Researcher: The site on this HD domain-containing protein from Saprospiraceae mixes charged side chains with aromatic ones, spread over helices and loops. How does a nanobody suit both kinds of chemistry?

Target: MNTSQRIWTPSEMLLNSISNDSNTIALYIRPESVLEQTIVQDKYWQEGAFWGEPRPGHPEGKVIYHIHEVLQNVEKATKNAKLRQQLRLVTILHDTFKYLEEQTRPRTDWSKHHAIYALNFAKKHITDQAVLDVIELHDDAYYAWCADCAGNKDKSEELLNKLRQRLGDNLQLYYLFFKCDTQTGDKYQSPVAWFEQIMADEITITDF

Starting nanobody: EVQLVESGGGLVQAGGSLRLSCVASGIGFDDGDTAWYRQPPGNERDWVATIGYSGTSDADSVKGRFTVSRDNAKNTLYLQMNSLEPEDTATYYCWDEVFFIWGQGTLVTVSS

Structure prediction before any mutation:
Amino acid sequence: MNTSQRIWTPSEMLLNSISNDSNTIALYIRPESVLEQTIVQDKYWQEGAFWGEPRPGHPEGKVIYHIHEVLQNVEKATKNAKLRQQLRLVTILHDTFKYLEEQTRPRTDWSKHHAIYALNFAKKHITDQAVLDVIELHDDAYYAWCADCAGNKDKSEELLNKLRQRLGDNLQLYYLFFKCDTQTGDKYQSPVAWFEQIMADEITITDF
Amino acid sequence: EVQLVESGGGLVQAGGSLRLSCVASGIGFDDGDTAWYRQPPGNERDWVATIGYSGTSDADSVKGRFTVSRDNAKNTLYLQMNSLEPEDTATYYCWDEVFFIWGQGTLVTVSS
Repeated sequence: MNTSQRIWTPSEMLLNSISNDSNTIALYIRPESVLEQTIVQDKYWQEGAFWGEPRPGHPEGKVIYHIHEVLQNVEKATKNAKLRQQLRLVTILHDTFKYLEEQTRPRTDWSKHHAIYALNFAKKHITDQAVLDVIELHDDAYYAWCADCAGNKDKSEELLNKLRQRLGDNLQLYYLFFKCDTQTGDKYQSPVAWFEQIMADEITITDF
Repeated sequence: EVQLVESGGGLVQAGGSLRLSCVASGIGFDDGDTAWYRQPPGNERDWVATIGYSGTSDADSVKGRFTVSRDNAKNTLYLQMNSLEPEDTATYYCWDEVFFIWGQGTLVTVSS
């Protein structure tokens, strides 16, 4: 290994660009509340927001660019002020701790999943259980689709039942977020179409 | 349906090299973790290496000798194994976290 090669890490890159973070956050997030402002001013949130390289599903690279795309979808998904606020909080937080997930591989248990890192951070600021549950479970619908595609119908149904039991009336909030998140980057759209079909009697299908 | 199929195993002398492949059929690899594990004869399955979003991690026992990589265009995960030791003898398995599936394995035997 060549020790003179500089190995980029999210922490080093974020520290080198701290002086410009406020402009980027203002441009791509545009925080709308004291709560949102408190979250985006946190240095660990900022480290995660500016982490990421272009990759399949995420040609945009940094998490903050993904968050921006999802926020644009939130504007199309609902005009209800409460749902919009909830979706914005989920969006700002859901993927922001992937840098910690990457640092703690291999995953020996699910406590090291980025959704759980995001949940643990969110609990310090948010008491809305619906928002917390959607953050925690935000990838489970996608995993259910993947399990179905792999022929593992038992695992797929297990994940879907977990969503039903944990979310209850908040399944609609979850669905709206899942669709907002999926309609970004170069992601497959089949997972949302599949979810809409499977959950047709339990959600209100929303076109945007 | 998605299946994982490993190949590239075989008999090799200590100090030698092998490259293992794991091909995903159906829907290709995605943003989740894909990993190599190995099961030495008579032992439990041990983690070897993982490729995540853009980076890799590997077990201390193989660090510097094994390299995991992924070619998304070919839906193929690779494990380049260099400087092989007899202790590396095992059946090597591909694991995909997102699909929750294992491959059937490929045997690597390192002779002294």

Modeller: Every structure and binding effect here is a computational judgement of a predicted interface, not a measurement. Numbering runs sequentially along each chain, without an antibody scheme. Each trial mutates the binder and is compared with the reference, the best design so far.

Researcher: Does the first trial, G28D in CDR1 with V98F in CDR3, raise, lower or preserve binding?

Modeller: It lowers predicted binding sharply, leaving no reliable pose. G28 only grazes target Y188, while V98 rests on target Y143 and C146. A new charge or a bulky ring may fit poorly against these helix-side surfaces, but either could be responsible.

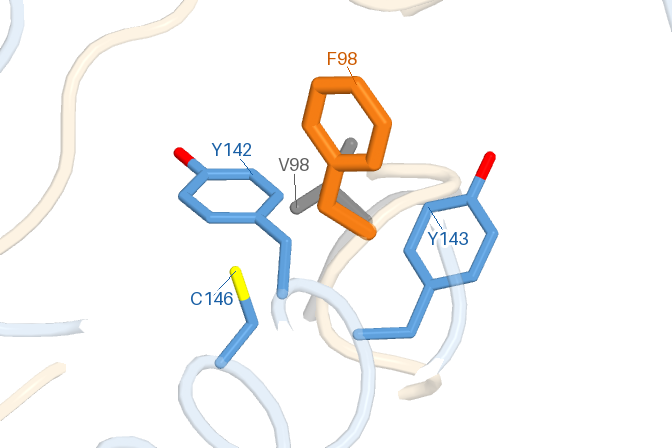
V98F beside target Y142, Y143 and C146, with the old side chain gray, the new one orange and target residues blue. Dashes in these pictures mark polar contacts in a single prediction; the text follows the consensus of the predictions, so the two can differ.

Researcher: Is I27K in CDR1 with T50I in CDR2 a gain or a loss?

Modeller: Seemingly a large loss, with no dependable predicted placement. I27 lies against target W145, C149 and Y188, a largely nonpolar patch that plausibly disfavors lysine's charge. T50 just brushes target P106, and its share is unknown.

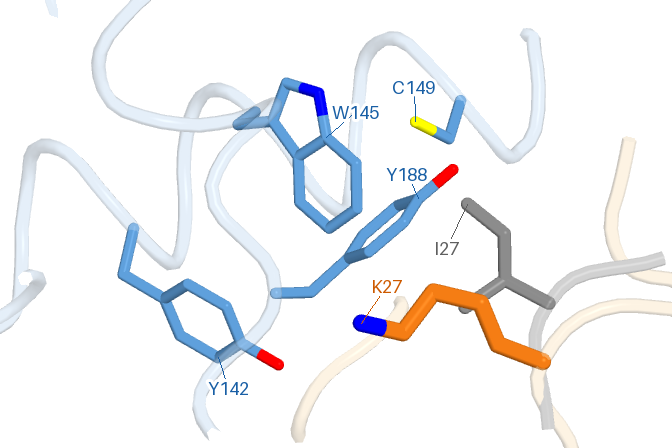
I27K with target Y142, W145, C149 and Y188.

Researcher: Does D33P in CDR1 with S54V in CDR2 do anything to binding?

Modeller: Yes, it strengthens predicted binding, and both mutations enter the reference. V54 keeps serine's backbone hydrogen bond to target E102 and adds packing against target W51, G52 and E53. P33 still touches target R105 but gives up aspartate's salt bridges to R105 and R107. Binder E97, already paired with R107, now reaches R105 too, though it also nears the like-charged target E101. The added packing and that new pairing may outweigh the losses.

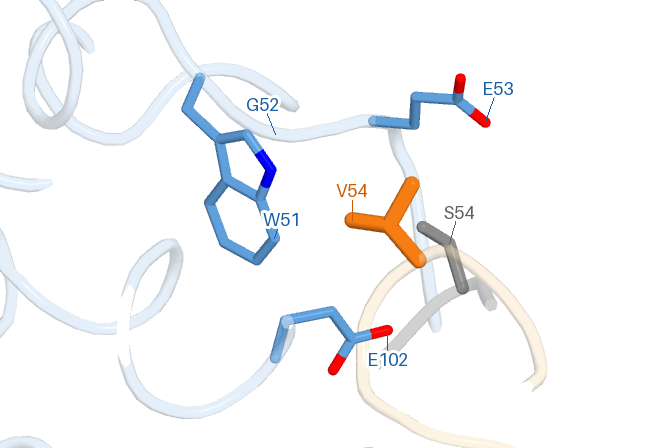
S54V with target W51, G52, E53 and E102.

Researcher: What is the expected outcome of D30T with P33I, both in CDR1?

Modeller: Probably improved binding, and this design becomes the reference. Position 30 trades a hydrogen bond to target Y142 for packing on target C146, while I33 has no lasting contact. The pose shifts: binder W95 and E97 gain hydrogen bonds to target R107, as binder V2, I27 and D31 lose contacts with target C149, W145 and R55 respectively. The benefit may come from this reseating, which neither mutation can claim alone.

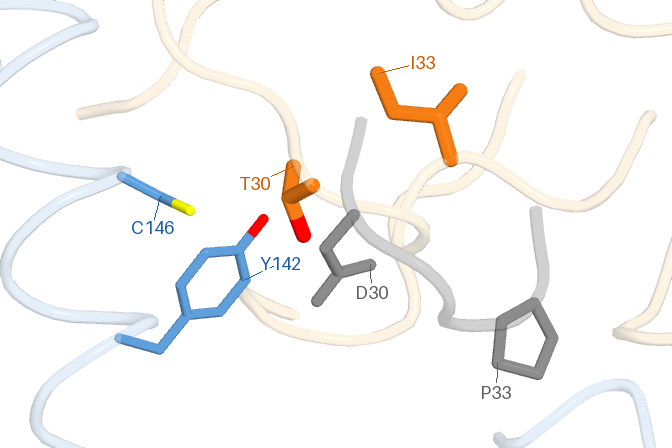
D30T and P33I with target Y142 and C146, the old binder laid onto the new pose.

Researcher: Which way does D31F in CDR1 with S57I in CDR2 move binding?

Modeller: Far down in the prediction, with no trustworthy pose. Neither D31 nor S57 holds a steady contact in the reference, so lost contacts don't explain it. Both swaps replace a polar group with a hydrophobic one, which might disturb the loops.

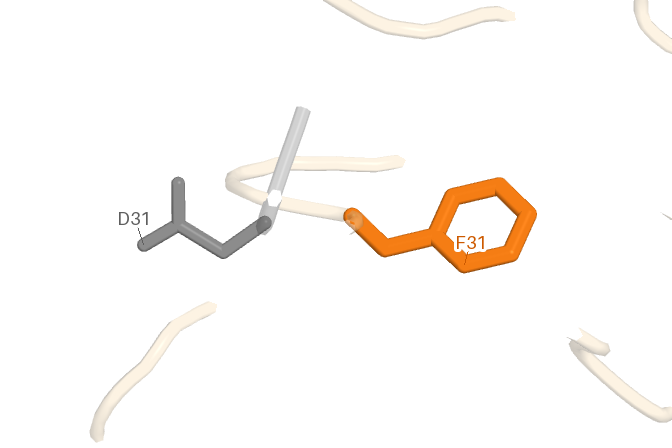
D31F laid onto the earlier design's pose, with no target residue close enough to draw.

Researcher: Would you call D31F with V54S a gain or a loss?

Modeller: A heavy predicted loss, and again the binder finds no convincing position. Serine would offer less surface than valine to target W51, E53 and E102, but D31F accompanies it, so the cause is unresolved.

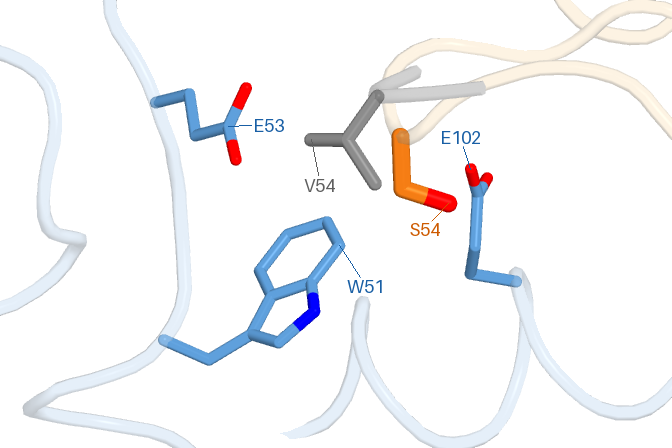
V54S laid onto the earlier design's pose, with target W51, E53 and E102.

Researcher: Does pairing D31F with F99V in CDR3 have any effect?

Modeller: Yes, it greatly weakens modelled binding, and no pose is credible. The F99 ring spans target Y143, A147 and K155, a reach valine probably lacks. D31F, present in the last two losses as well, could equally be the cause.

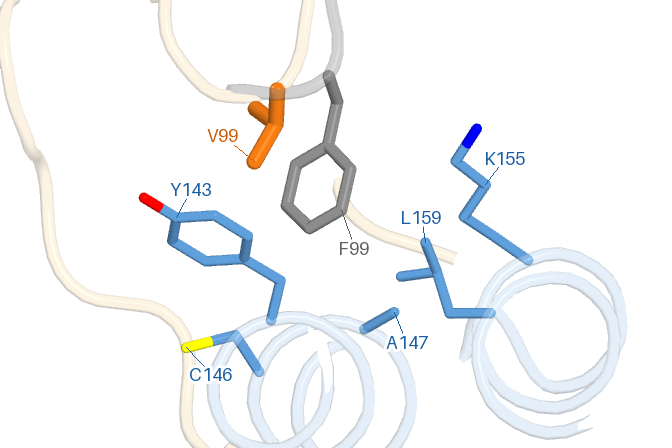
F99V laid onto the earlier design's pose, with target Y143, C146, A147, K155 and L159.

Researcher: What should we expect from V54S with S57I?

Modeller: Probably much diminished binding. S54 keeps the backbone bond to target E102 and still touches W51, but stops packing against E53 and E102. I57 merely skims target E102 and R105. Farther off, binder F99 leaves target Y143 and A147, so the damage seems to spread beyond CDR2.

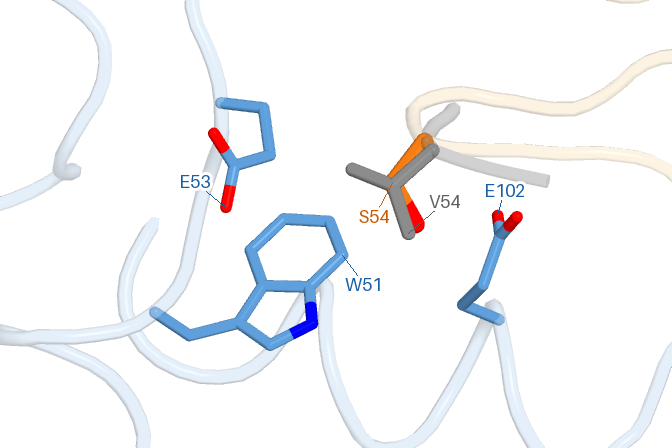
V54S with target W51, E53 and E102.

Researcher: Does D31F with I33P raise, lower or preserve binding?

Modeller: It lowers predicted binding. F31 finds no steady partner, and P33 returns to target R105. The pose shifts, restoring binder V2 to target C149 but breaking the hydrogen bonds from binder V54 to target E102 and binder W95 to target R107. This partly undoes the earlier reseating, which may account for the decline.

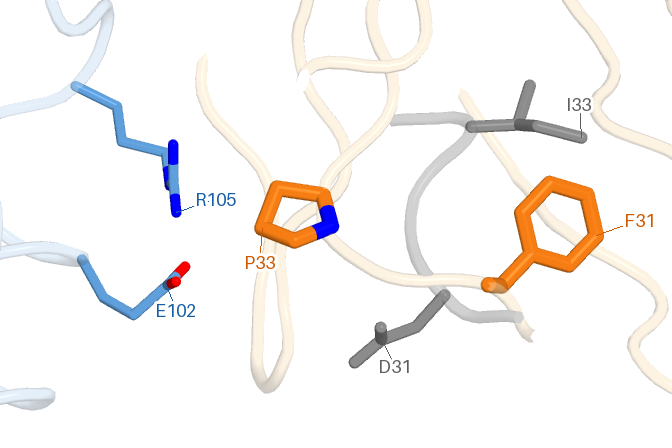
I33P and D31F with target E102 and R105, the old binder laid onto the new pose.

Researcher: Is G28W with T30D, both in CDR1, a gain or a loss?

Modeller: Seemingly neither; the prediction is a wash, and the reference stays. Where G28 grazed target W145 and C149, tryptophan lies against C146 and A150. D30 gives up threonine's contact with target C146 for a salt bridge to R55. Binder F99 loses target Y143, so gains and losses may cancel.

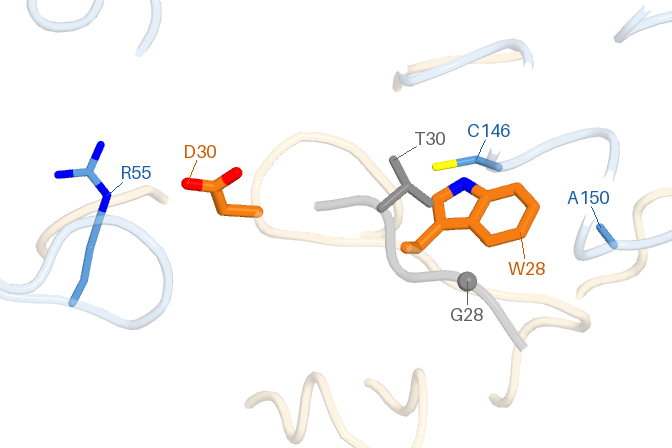
G28W and T30D with target R55, C146 and A150, the old binder laid onto the new pose.

Researcher: Does T30D with V54S change binding at all?

Modeller: Not really, it is predicted to be about neutral and is not kept. D30 leaves target C146 and only brushes P56. S54 loses valine's packing but adds a hydrogen bond to target E102 alongside the backbone one. That may compensate, even with the salt bridge from binder E97 to target R107 gone. Valine therefore seems dispensable in this setting.

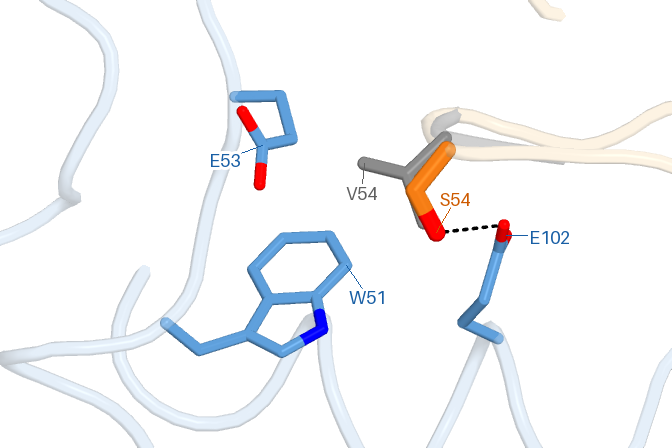
V54S with target W51, E53 and E102.

Researcher: What is the expected outcome of G28W with V54S?

Modeller: Probably far weaker binding, with no settled pose. Tryptophan adds bulk near target W145 and C149, while serine trims the side chain facing target W51. Each was tolerated alongside T30D, so their effects appear to depend on context; the contacts don't show how.

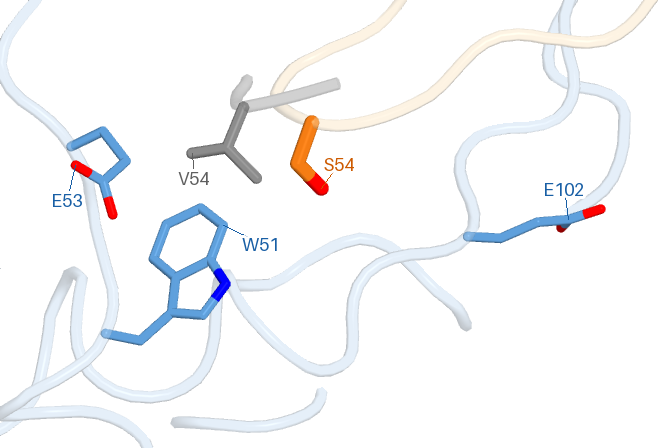
V54S with target W51, E53 and E102.

Researcher: Is binding raised, lowered or preserved by G28W with S57I?

Modeller: Lowered a great deal, by prediction. W28 finds no stable contact this time. I57 settles against target R105, but binder W95 loses its bond to target R107, and binder F100 leaves target T108 and W110. The new contact may come at CDR3's expense. Every variant carrying S57I fares badly, though it never appears alone.

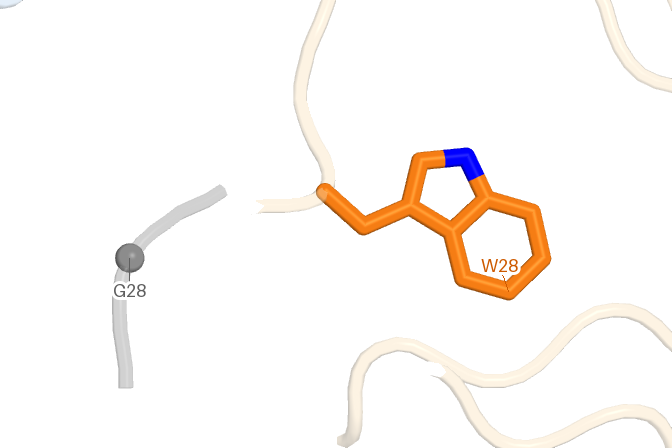
G28W, the old binder laid onto the new pose, with no target residue close enough to draw.

Researcher: Do V98I and F99L in CDR3 amount to a gain or a loss?

Modeller: A large loss in predicted binding. I98 extends valine's contact with target Y143 to Y142 and C146, but L99 touches only C146, abandoning Y143, A147 and K155. The pose moves, and binder W95 and E97 lose their hydrogen bonds to target R107. Staying hydrophobic is apparently not enough; shape seems to matter too.

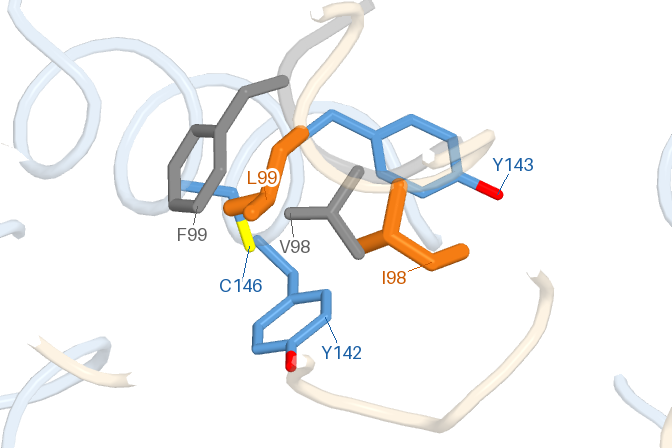
F99L and V98I with target Y142, Y143 and C146, the old binder laid onto the new pose.

Researcher: Does G55D in CDR2 with F100D in CDR3 do anything?

Modeller: Yes, it weakens predicted binding severely. G55 scarcely meets target E102; D55 gains packing and a backbone bond there but puts two negative charges together. D100 loses phenylalanine's contacts with target T108, D109 and W110, and the shifted pose gives up the hydrogen bonds to R107. Repulsion and lost packing are both plausible causes.

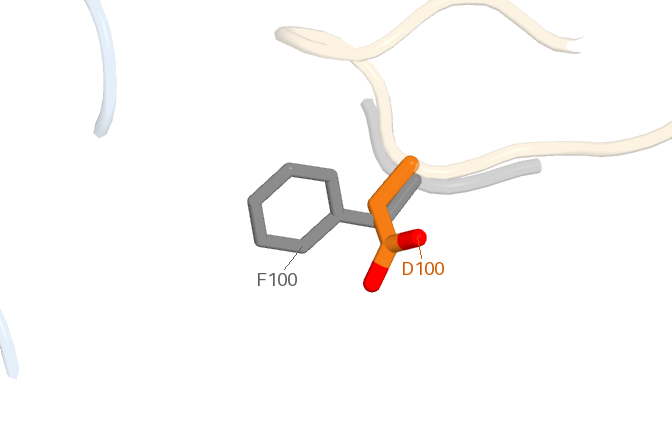
F100D, the old binder laid onto the new pose, with no target residue close enough to draw.

Researcher: What outcome is expected for G52R with V54K in CDR2?

Modeller: Probably greatly reduced binding, and the placement becomes uncertain. Positive charges might seem suited to target E53 and E102. But binder G52 also sits close to target R105, where arginine could crowd and repel, and lysine may fit poorly where valine meets target W51.

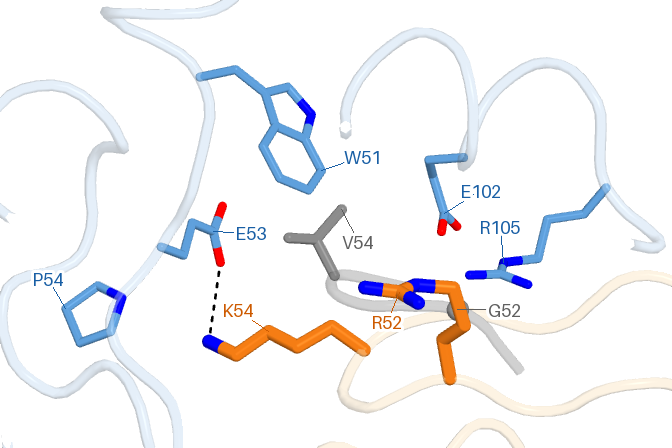
V54K and G52R with target W51, E53, P54, E102 and R105.

Researcher: Does I27T with Y53T in CDR2 raise, lower or preserve binding?

Modeller: It lowers modelled binding steeply. Y53 nestles among target W51, R55, K98, E101, E102 and R105, hydrogen bonding to E101 and, through backbone, to E102. Threonine retains only the R55 contact, and the pose shifts. Position 27 loses just a faint touch on target C149, so the tyrosine is the likelier cause.

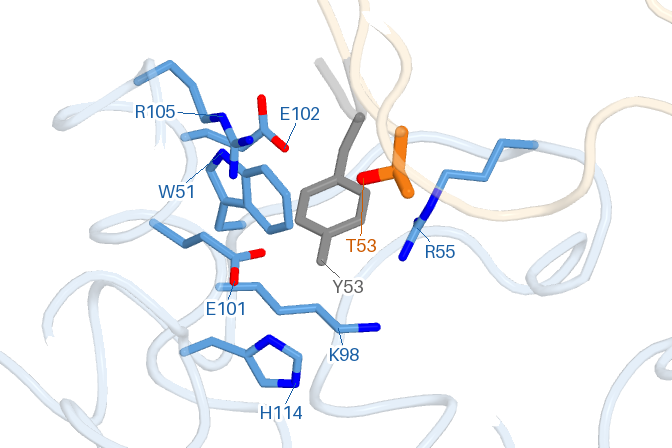
Y53T with target W51, R55, K98, E101, E102, R105 and H114.

Researcher: And Y53G with F100T, gain or loss?

Modeller: Seemingly a major loss, with no believable predicted pose. Glycine removes the ring and hydroxyl that reach target K98 and E101, and threonine probably cannot cover target T108 to W110 as phenylalanine does. Their separate costs are unknown.

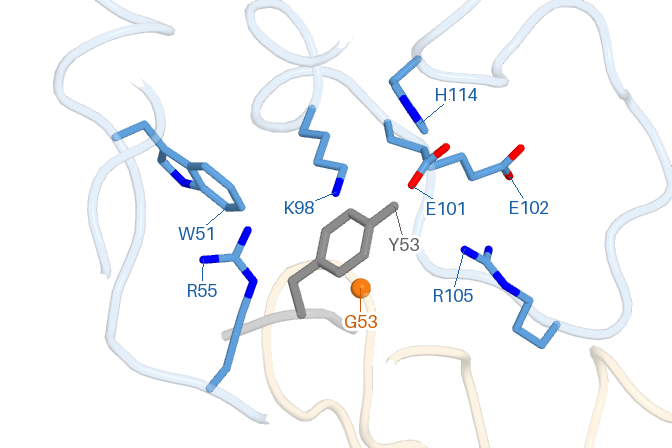
Y53G with target W51, R55, K98, E101, E102, R105 and H114.

Researcher: Which design comes out best overall?

Modeller: The one from the fourth trial, carrying D30T, D33I and S54V relative to the start. Its predicted binding is far better, and its modelled interface is confident.

Final nanobody: EVQLVESGGGLVQAGGSLRLSCVASGIGFTDGITAWYRQPPGNERDWVATIGYVGTSDADSVKGRFTVSRDNAKNTLYLQMNSLEPEDTATYYCWDEVFFIWGQGTLVTVSS

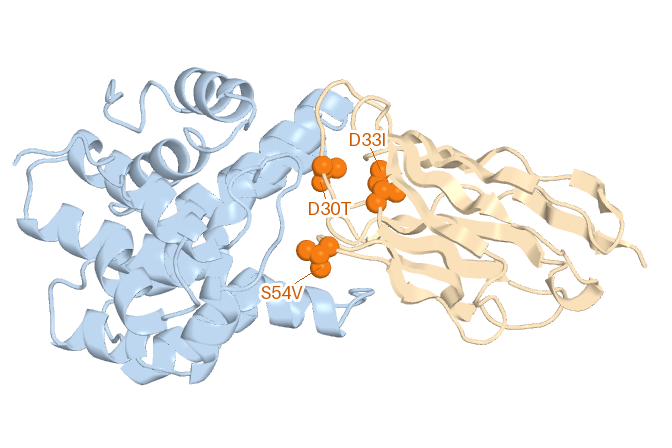
The whole final complex, with the target pale blue, the binder pale orange and side chains that differ from the start as orange spheres.

Researcher: So what does this target want from a binder?

Modeller: The predictions favor tyrosine at binder position 53, packing among the target's charged side chains and bonding to E101. Beside it, a compact residue at 54 keeps a backbone bond to target E102; valine adds packing, while serine suffices only in some settings. In CDR3, they favor W95 bonding to the backbone of target R107, an acidic E97 pairing with target R105 and R107, V98 and F99 against the helix bearing target Y143, and F100 over target T108 to W110. CDR1 does well with threonine or aspartate at 30 alongside isoleucine at 33.

They disfavor shrinking the aromatics at 53, 99 and 100, adding charge at 27, 52, 54 or 55, and placing larger hydrophobic residues at 31, 57 or 98. All these mutations come in pairs, so each single-position preference remains an inference.